Q: What chemical problem does a binder face at this site on a GntR family transcriptional regulator from Clostridium?

A: Greasy side chains from the target's helices and loops lie among arginines, lysines and glutamates. A binder has to cover the oily surface while leaving nearby charges and backbone groups with either a partner or access to water. The structures and binding effects discussed here come from computer models, not from experiments.

Q: Here is the target sequence: MLRVDPRSSTPIYKQIEFRIKELILKGALKSGEKLPSVREMAVLLTINPNTISKAYGNLEREGIIETLRGKGTFITANYKGSVDEKKMEYIREVLKTIILEASYSGIDKEEFINIVKQIFSEIRSEKV

And here is the starting binder: SPAEIAERARRRLIAVAVGGNMSAAEIRRHLRAYRRYAKSPNSGLVRYVMENYLSDEEYEEEEQ

This is the structural model for those sequences.
Amino acid sequence: MLRVDPRSSTPIYKQIEFRIKELILKGALKSGEKLPSVREMAVLLTINPNTISKAYGNLEREGIIETLRGKGTFITANYKGSVDEKKMEYIREVLKTIILEASYSGIDKEEFINIVKQIFSEIRSEKV
Amino acid sequence: SPAEIAERARRRLIAVAVGGNMSAAEIRRHLRAYRRYAKSPNSGLVRYVMENYLSDEEYEEEEQ
Repeated sequence: MLRVDPRSSTPIYKQIEFRIKELILKGALKSGEKLPSVREMAVLLTINPNTISKAYGNLEREGIIETLRGKGTFITANYKGSVDEKKMEYIREVLKTIILEASYSGIDKEEFINIVKQIFSEIRSEKV
Repeated sequence: SPAEIAERARRRLIAVAVGGNMSAAEIRRHLRAYRRYAKSPNSGLVRYVMENYLSDEEYEEEEQ
């Protein structure tokens, strides 16, 4: 599950955004570290540079990365995002869909909450 | 130079972690170069790549 999947219902650029956020949360990418350039990442992933550019642009708009002219693209210090009403509503709607599917499959509330806790542990390294 | 080797290796490991399709042999080469020549290698990146992109046998080889 560690490659970009062009057959997924999730667009490739969103998969890249998610993975970079996951790496930051797990400590595999640290504040101030340099990312590969759009062109370099496109070559290494075998993906259209416009797709990488879109993902990087979205991350930059969220304040997660920043591009310093002539220097490259870096993980922003203090990369805490803000949650506005639209983001919260989107999160709620996706979660509702997942909870309904889980319930239909026989996963009850307690089981679902334990799954969520486990996923948080998997995404975040440790609190150290 | 050692610094350039380490930096190139680091960028390739990041690409693998994001979703690149790279052979285990290539990944091991980049891991060795990064760990050998980086002044302060990011252990989180190294561990993430080893755990998610190398088999248990390959992972044990790199630990040794």

How do they meet?

A: The binder's first helix lays I14, A15, A17 and V18 against a patch that includes target I16, L23, L29, P36, M41 and L44. Its third helix reaches target L2, L23, K26 and A28, and its loops add hydrogen bonds. Every change below is to the binder and is made on the best design so far.

Q: What happens with I14F and G20L together?

A: Predicted affinity is much lower. In the first helix, I14 rests against target L29 and P36, and phenylalanine extends that reach to L35 and M41. Loop position 20 only grazes the target as either glycine or leucine. The ring may crowd the patch, or the loop may need glycine's flexibility, but the two effects cannot be separated.

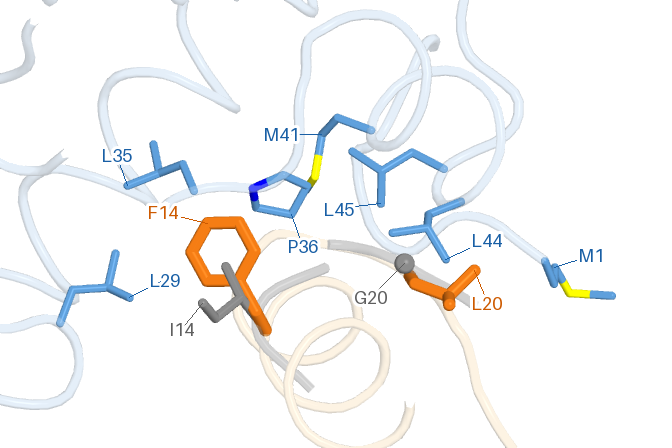
I14F and G20L near target L29, L35, P36, M41 and L44, with old side chains in gray, new ones in orange and target residues in blue. Only one of the repeated predictions is pictured each time, with dashes for its possible hydrogen bonds; the text goes by what most predictions agree on, which may be fewer bonds.

Q: What about V18W with N21W?

A: The predicted loss is large. Binder V18, in the first helix, nestles among target I16, R19 and M41, while loop residue N21 hydrogen-bonds to target R3. With both tryptophans, the model cannot place the binder reliably, so the new contacts are unknown. Excess bulk is a plausible cause.

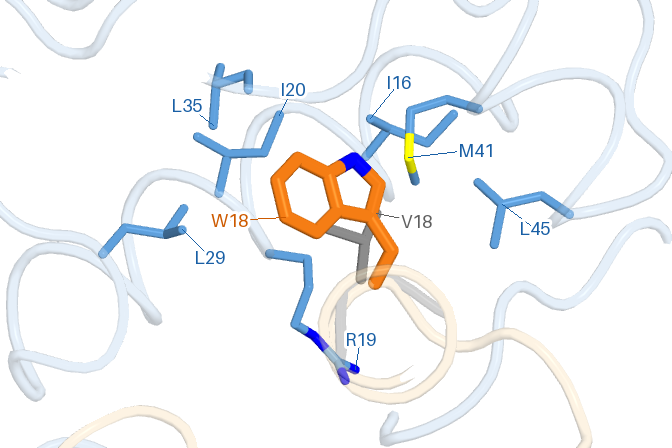
V18W with target I16, R19, I20 and M41.

Q: How does the mutant with R10D and N21I fare?

A: The modelled interface deteriorates sharply. Binder R10, in the first helix, donates a hydrogen bond to the backbone of target K34, whereas aspartate finds no lasting partner. I21 gives up target R3 for V4 and I47, and the binder shifts position. Losing either polar attachment could contribute.

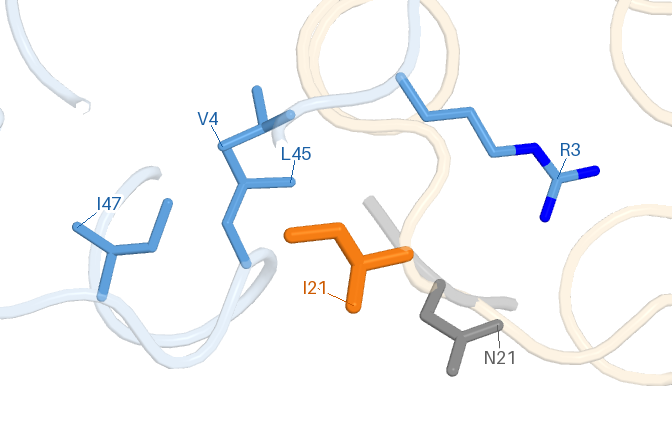
N21I with target R3, V4, L45 and I47.

Q: And Y48F, in the third helix?

A: Predicted affinity is about the same. Both rings lie against target L23, K26 and A28, which suggests that the ring supplies the contact and the hydroxyl adds little. The starting binder remains the best design so far.

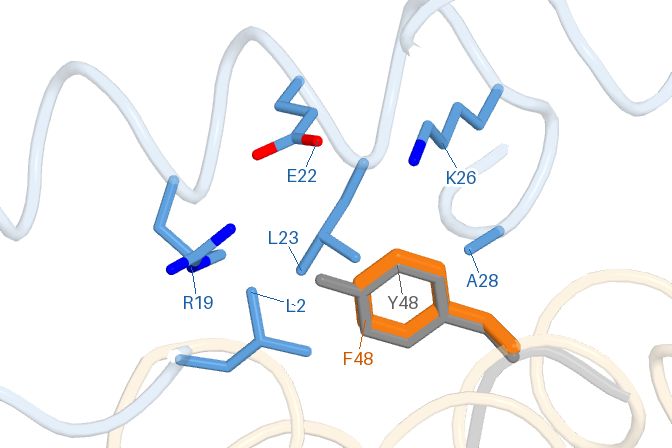
Y48F with target L23, K26 and A28.

Q: What does I14M do?

A: It brings no clear predicted gain or loss. Methionine keeps target L29 and P36 and also reaches E33 and L35, but the backbone hydrogen bond between binder G19 and target V4 disappears. A flexible, greasy chain seems acceptable here, though I14 stays.

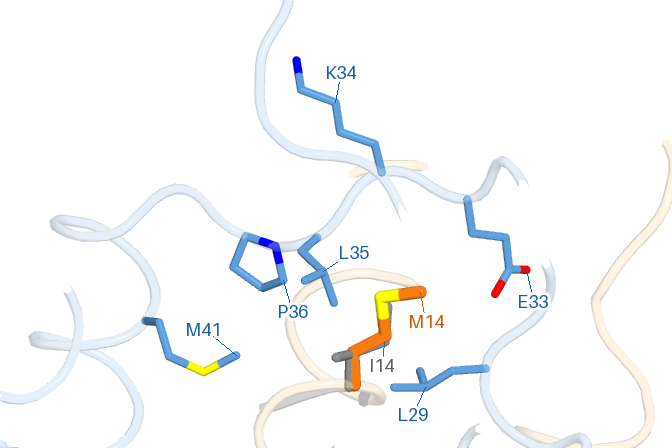
I14M with target L29, E33, L35 and P36.

Q: Suppose N42D is combined with V49I?

A: Predicted affinity is lower. Binder N42, in a loop, hydrogen-bonds to target E33 and the backbone of A28. Aspartate forms a salt bridge with target K30, but it loses those bonds and puts a negative charge beside E33, which may be the cost. Position 49, in the third helix, stays off the target, although a contribution from V49I cannot be excluded.

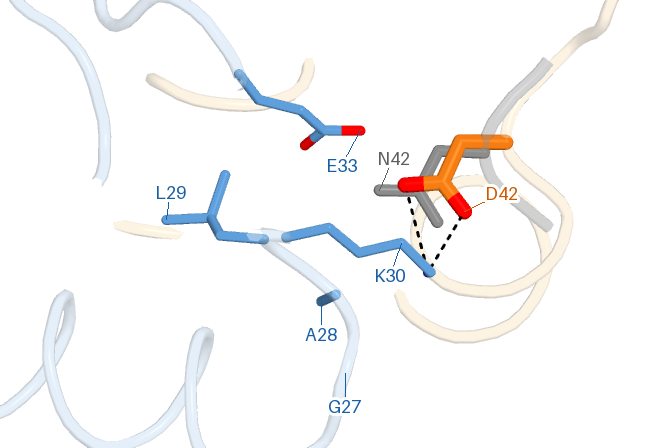
N42D with target A28, K30 and E33.

Q: What comes of E51K with Y53F?

A: The modelled interface improves, and this mutant becomes the best design so far. Both positions are in the third helix. E51 has no persistent contact, while lysine brushes target S125 and E126. Y53 touches target L2 and hydrogen-bonds to its backbone, whereas phenylalanine lies against target M1. Swapping a negative charge for a positive one near E126 might help, but the contacts do not clearly explain the result or single out either change.

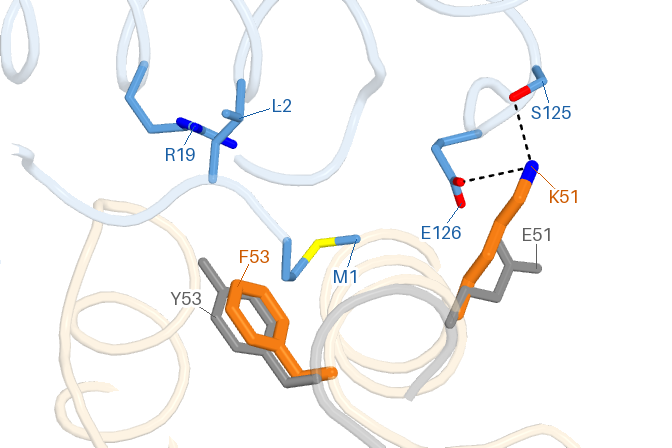
Y53F and E51K with target M1, L2, S125 and E126.

Q: With those carried forward, what does A33L do?

A: Predicted affinity hardly moves. This position in the binder's second helix is away from the target with either side chain, so the extra greasy surface has nothing there to cover. Alanine stays.

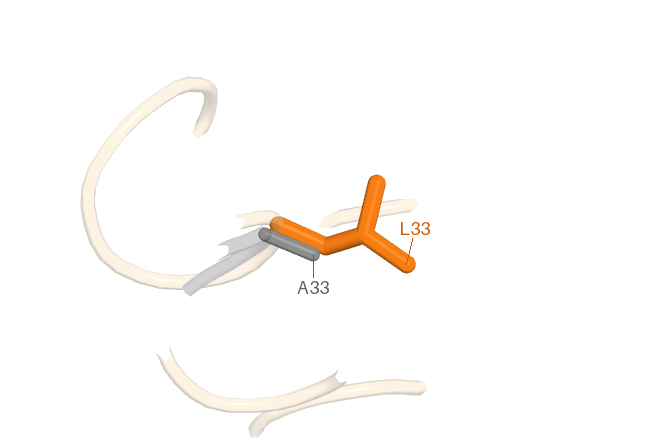
A33L, with no target residue close enough to be drawn.

Q: How about A17E with N42E?

A: There is a large predicted loss. Binder A17, in the first helix, sits against target L23. Glutamate keeps that contact and forms a salt bridge with target R3, but E42 loses the asparagine's hold on target A28, K30 and E33. A larger, charged residue beside a leucine could be costly, as could the detached loop.

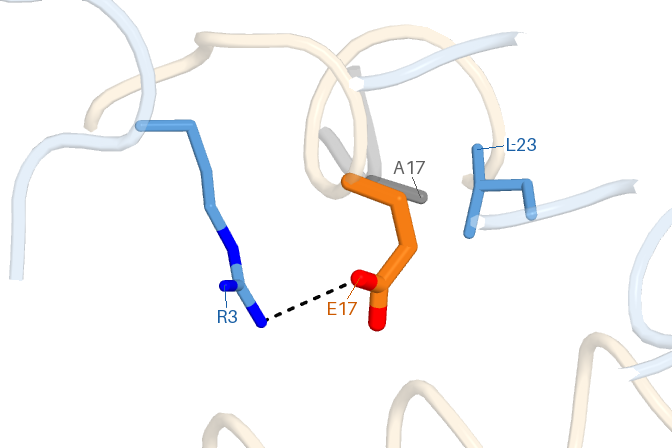
A17E with target R3 and L23.

Q: What is the effect of M22Y?

A: Predicted affinity is higher, making this the best design so far. Binder M22, in the loop after the first helix, has no consistent contact. Tyrosine hydrogen-bonds to the backbone of target L44, and its own backbone bonds to target R3. These links probably secure the loop, and appear to outweigh the contacts lost between binder R11 and target E40 and between binder V18 and target M41.

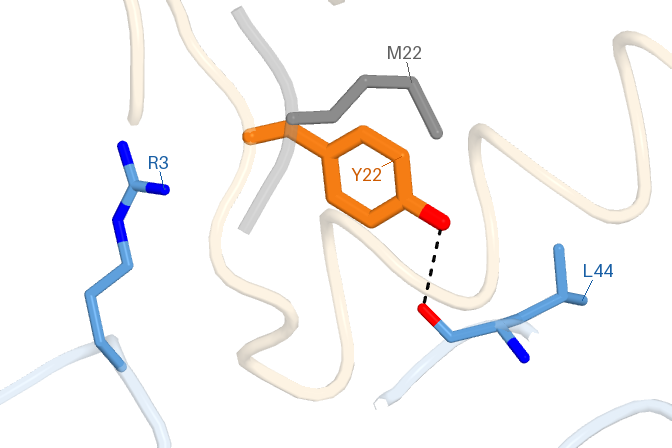
M22Y with target R3 and L44.

Q: With Y22 now in place, what about K51V?

A: The modelled interface is about as good as before. Lysine only skims target E126, while valine touches target K127. A positive charge is apparently not essential at this spot, though K51 is retained.

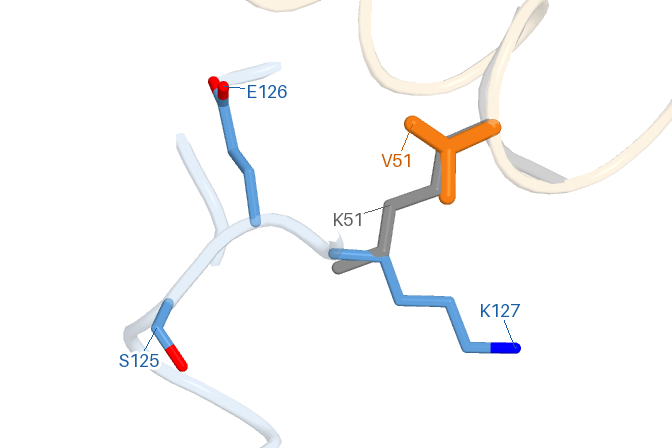
K51V with target E126 and K127.

Q: And V18I?

A: Predicted affinity is essentially unchanged. In the best design so far, V18 touches target I16. Isoleucine also reaches target I20 and M41, and its backbone hydrogen-bonds to target R19. There seems to be room for another carbon, but the added contacts bring no clear benefit, so valine stays.

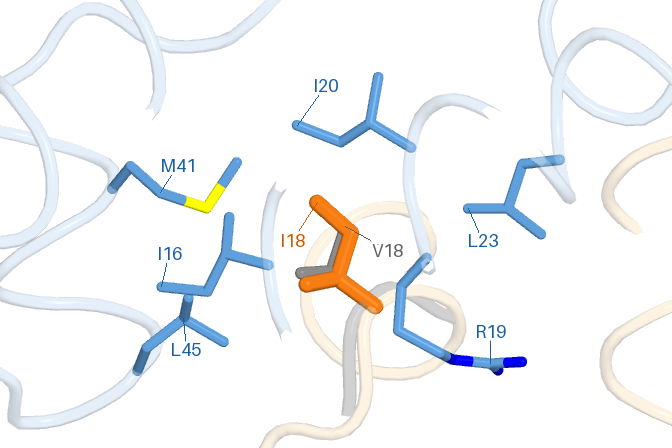
V18I with target I16, R19, I20 and M41.

Q: What follows from R10N?

A: The result is a predicted loss. Binder R10 now forms a salt bridge with target E33 as well as bonding to the K34 backbone. The shorter, neutral asparagine keeps only a hydrogen bond to E33. Arginine's reach and charge both seem to matter, which fits the earlier mutant carrying R10D.

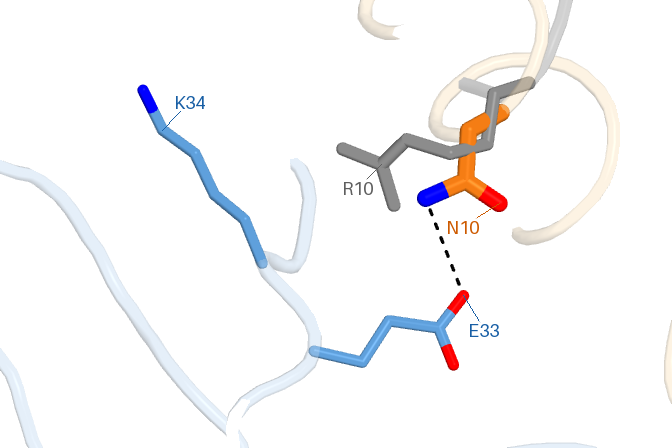
R10N with target E33 and K34.

Q: What about N21D?

A: Predicted affinity stays roughly level. By now binder N21 makes only glancing contact with target R3, and aspartate turns that into a salt bridge. The attraction may be offset by the cost of drawing both charges away from water. Asparagine is kept.

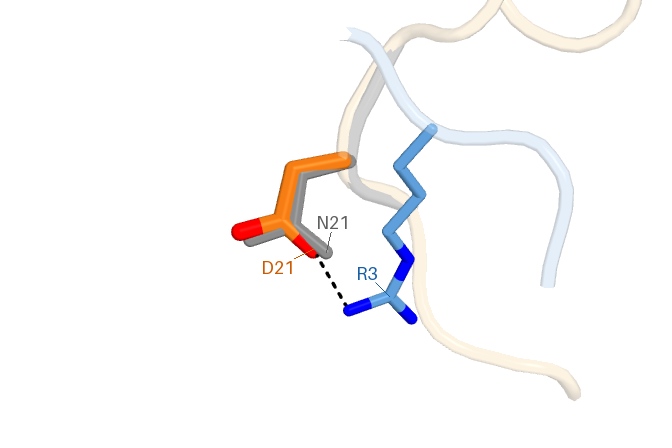
N21D with target R3.

Q: What if F53Y restores the original tyrosine?

A: The modelled interface neither improves nor deteriorates appreciably. In the current design, F53 rests against target L2. Tyrosine does too, while adding contact with target R3 and hydrogen bonds to R19 and the L2 backbone. Either ring seems to serve, which cautions against crediting the earlier predicted gain to Y53F alone. F53 remains.

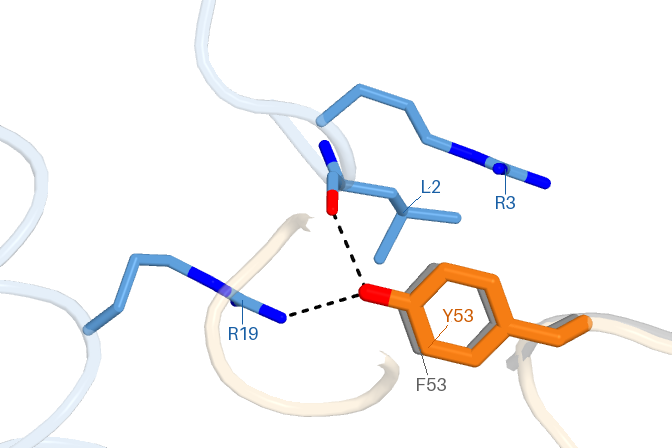
F53Y with target L2, R3 and R19.

Q: How does I27K fare?

A: Predicted affinity drops. Binder I27, in the second helix, lies just within reach of target R3, and lysine puts a positive charge close to that arginine. Repulsion is a likely cause, though losing the isoleucine could also loosen the binder's own packing.

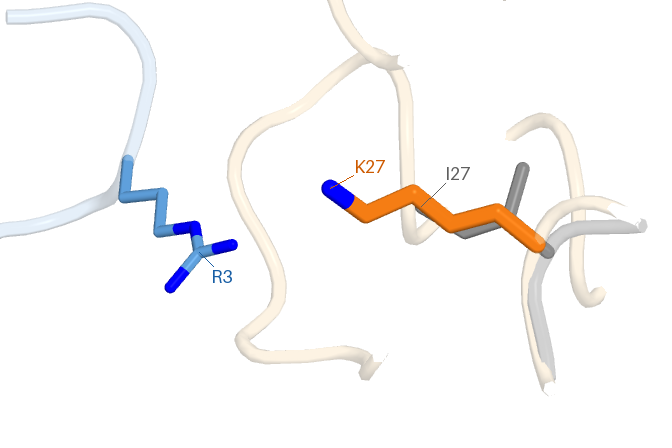
I27K with target R3.

Q: And I14K?

A: The modelled interface deteriorates greatly. Lysine still touches target L29 but lets go of P36, forming a salt bridge with E33 and a hydrogen bond to the K34 backbone. Meanwhile, binder R10 loses its own bond to that backbone. Lysine seems to compete for the arginine's partners while giving up greasy contact that both isoleucine and methionine provide.

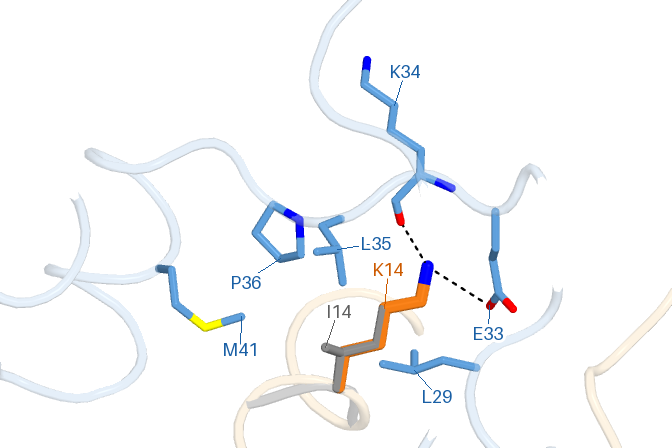
I14K with target L29, E33, K34 and P36.

Q: What does A17L do?

A: Predicted affinity is far lower. Leucine touches target L23 as alanine does, and its backbone gains a hydrogen bond to target R19, but binder N52 loses contact with target L2. The contacts alone do not account for so large an effect. Together with the mutant carrying A17E, it suggests there is little room for a bigger side chain.

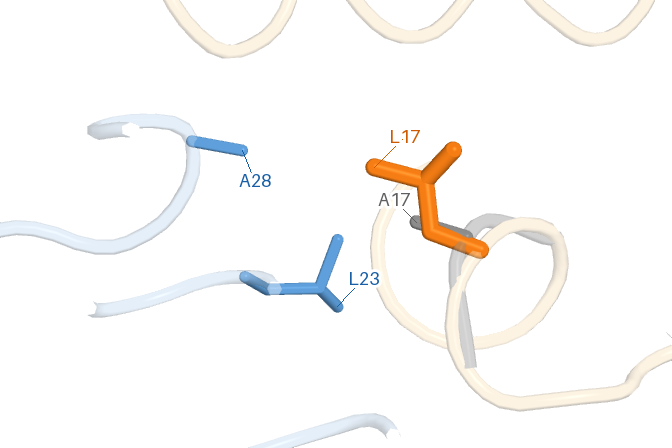
A17L with target L23 and A28.

Q: What about N21F?

A: No clear predicted gain or loss emerges. Phenylalanine lies against target R3, which asparagine hardly reaches. Since aspartate and an aromatic ring are both tolerated, this loop position seems undemanding once Y22 is present. N21 stays.

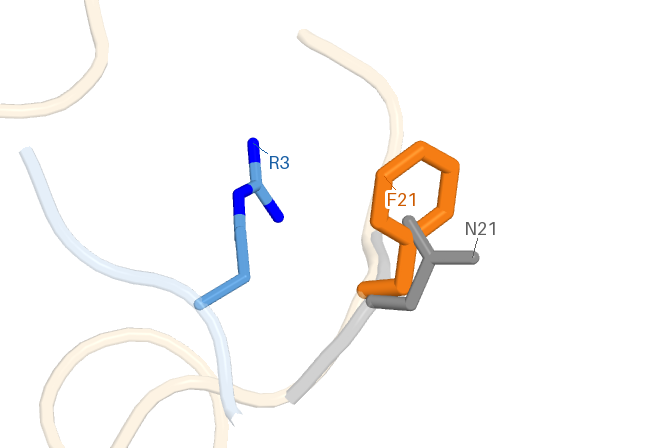
N21F with target R3.

Q: Which design is the best overall?

A: It is the one carrying M22Y, E51K and Y53F. Its predicted affinity is higher than the starting binder's, and its interface is modelled with confidence.

Its sequence is: SPAEIAERARRRLIAVAVGGNYSAAEIRRHLRAYRRYAKSPNSGLVRYVMKNFLSDEEYEEEEQ

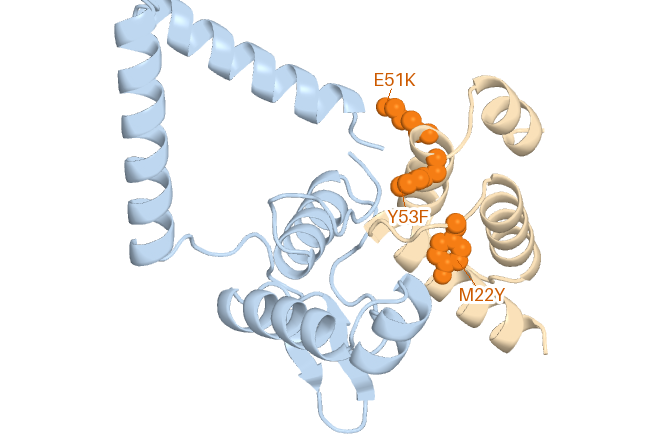
The whole final complex, with the target in pale blue, the binder in pale orange and the side chains that differ from the start as orange spheres.

Q: What does this target want from a binder?

A: The predictions favor modestly sized nonpolar side chains along the binder's first helix: isoleucine or methionine at 14 against target L29 and P36, alanine at 17 against target L23, and valine or isoleucine at 18 against target I16. In the third helix, phenylalanine or tyrosine suits both position 48, over target L23, K26 and A28, and position 53, beside target L2.

Around that core, they favor polar groups that reach the target's backbone. Binder R10 bonds to target K34 and pairs with E33, binder Y22 links to target L44 and R3, and binder G19 meets target V4 backbone to backbone. Binder N42, bonded to target A28 and E33, also looks worth keeping, although it is only ever replaced alongside another change. Binder positions 21, 33 and 51 appear more forgiving.

The predictions argue against lysine at 14 or 27, a larger residue at 17 and a short replacement for R10. Less certainly, because the evidence comes from paired changes, they disfavor acids at 42 and bulky residues at 14, 18 or 20. An extra contact or salt bridge is not enough for a predicted gain here, especially when it displaces an interaction the binder already has.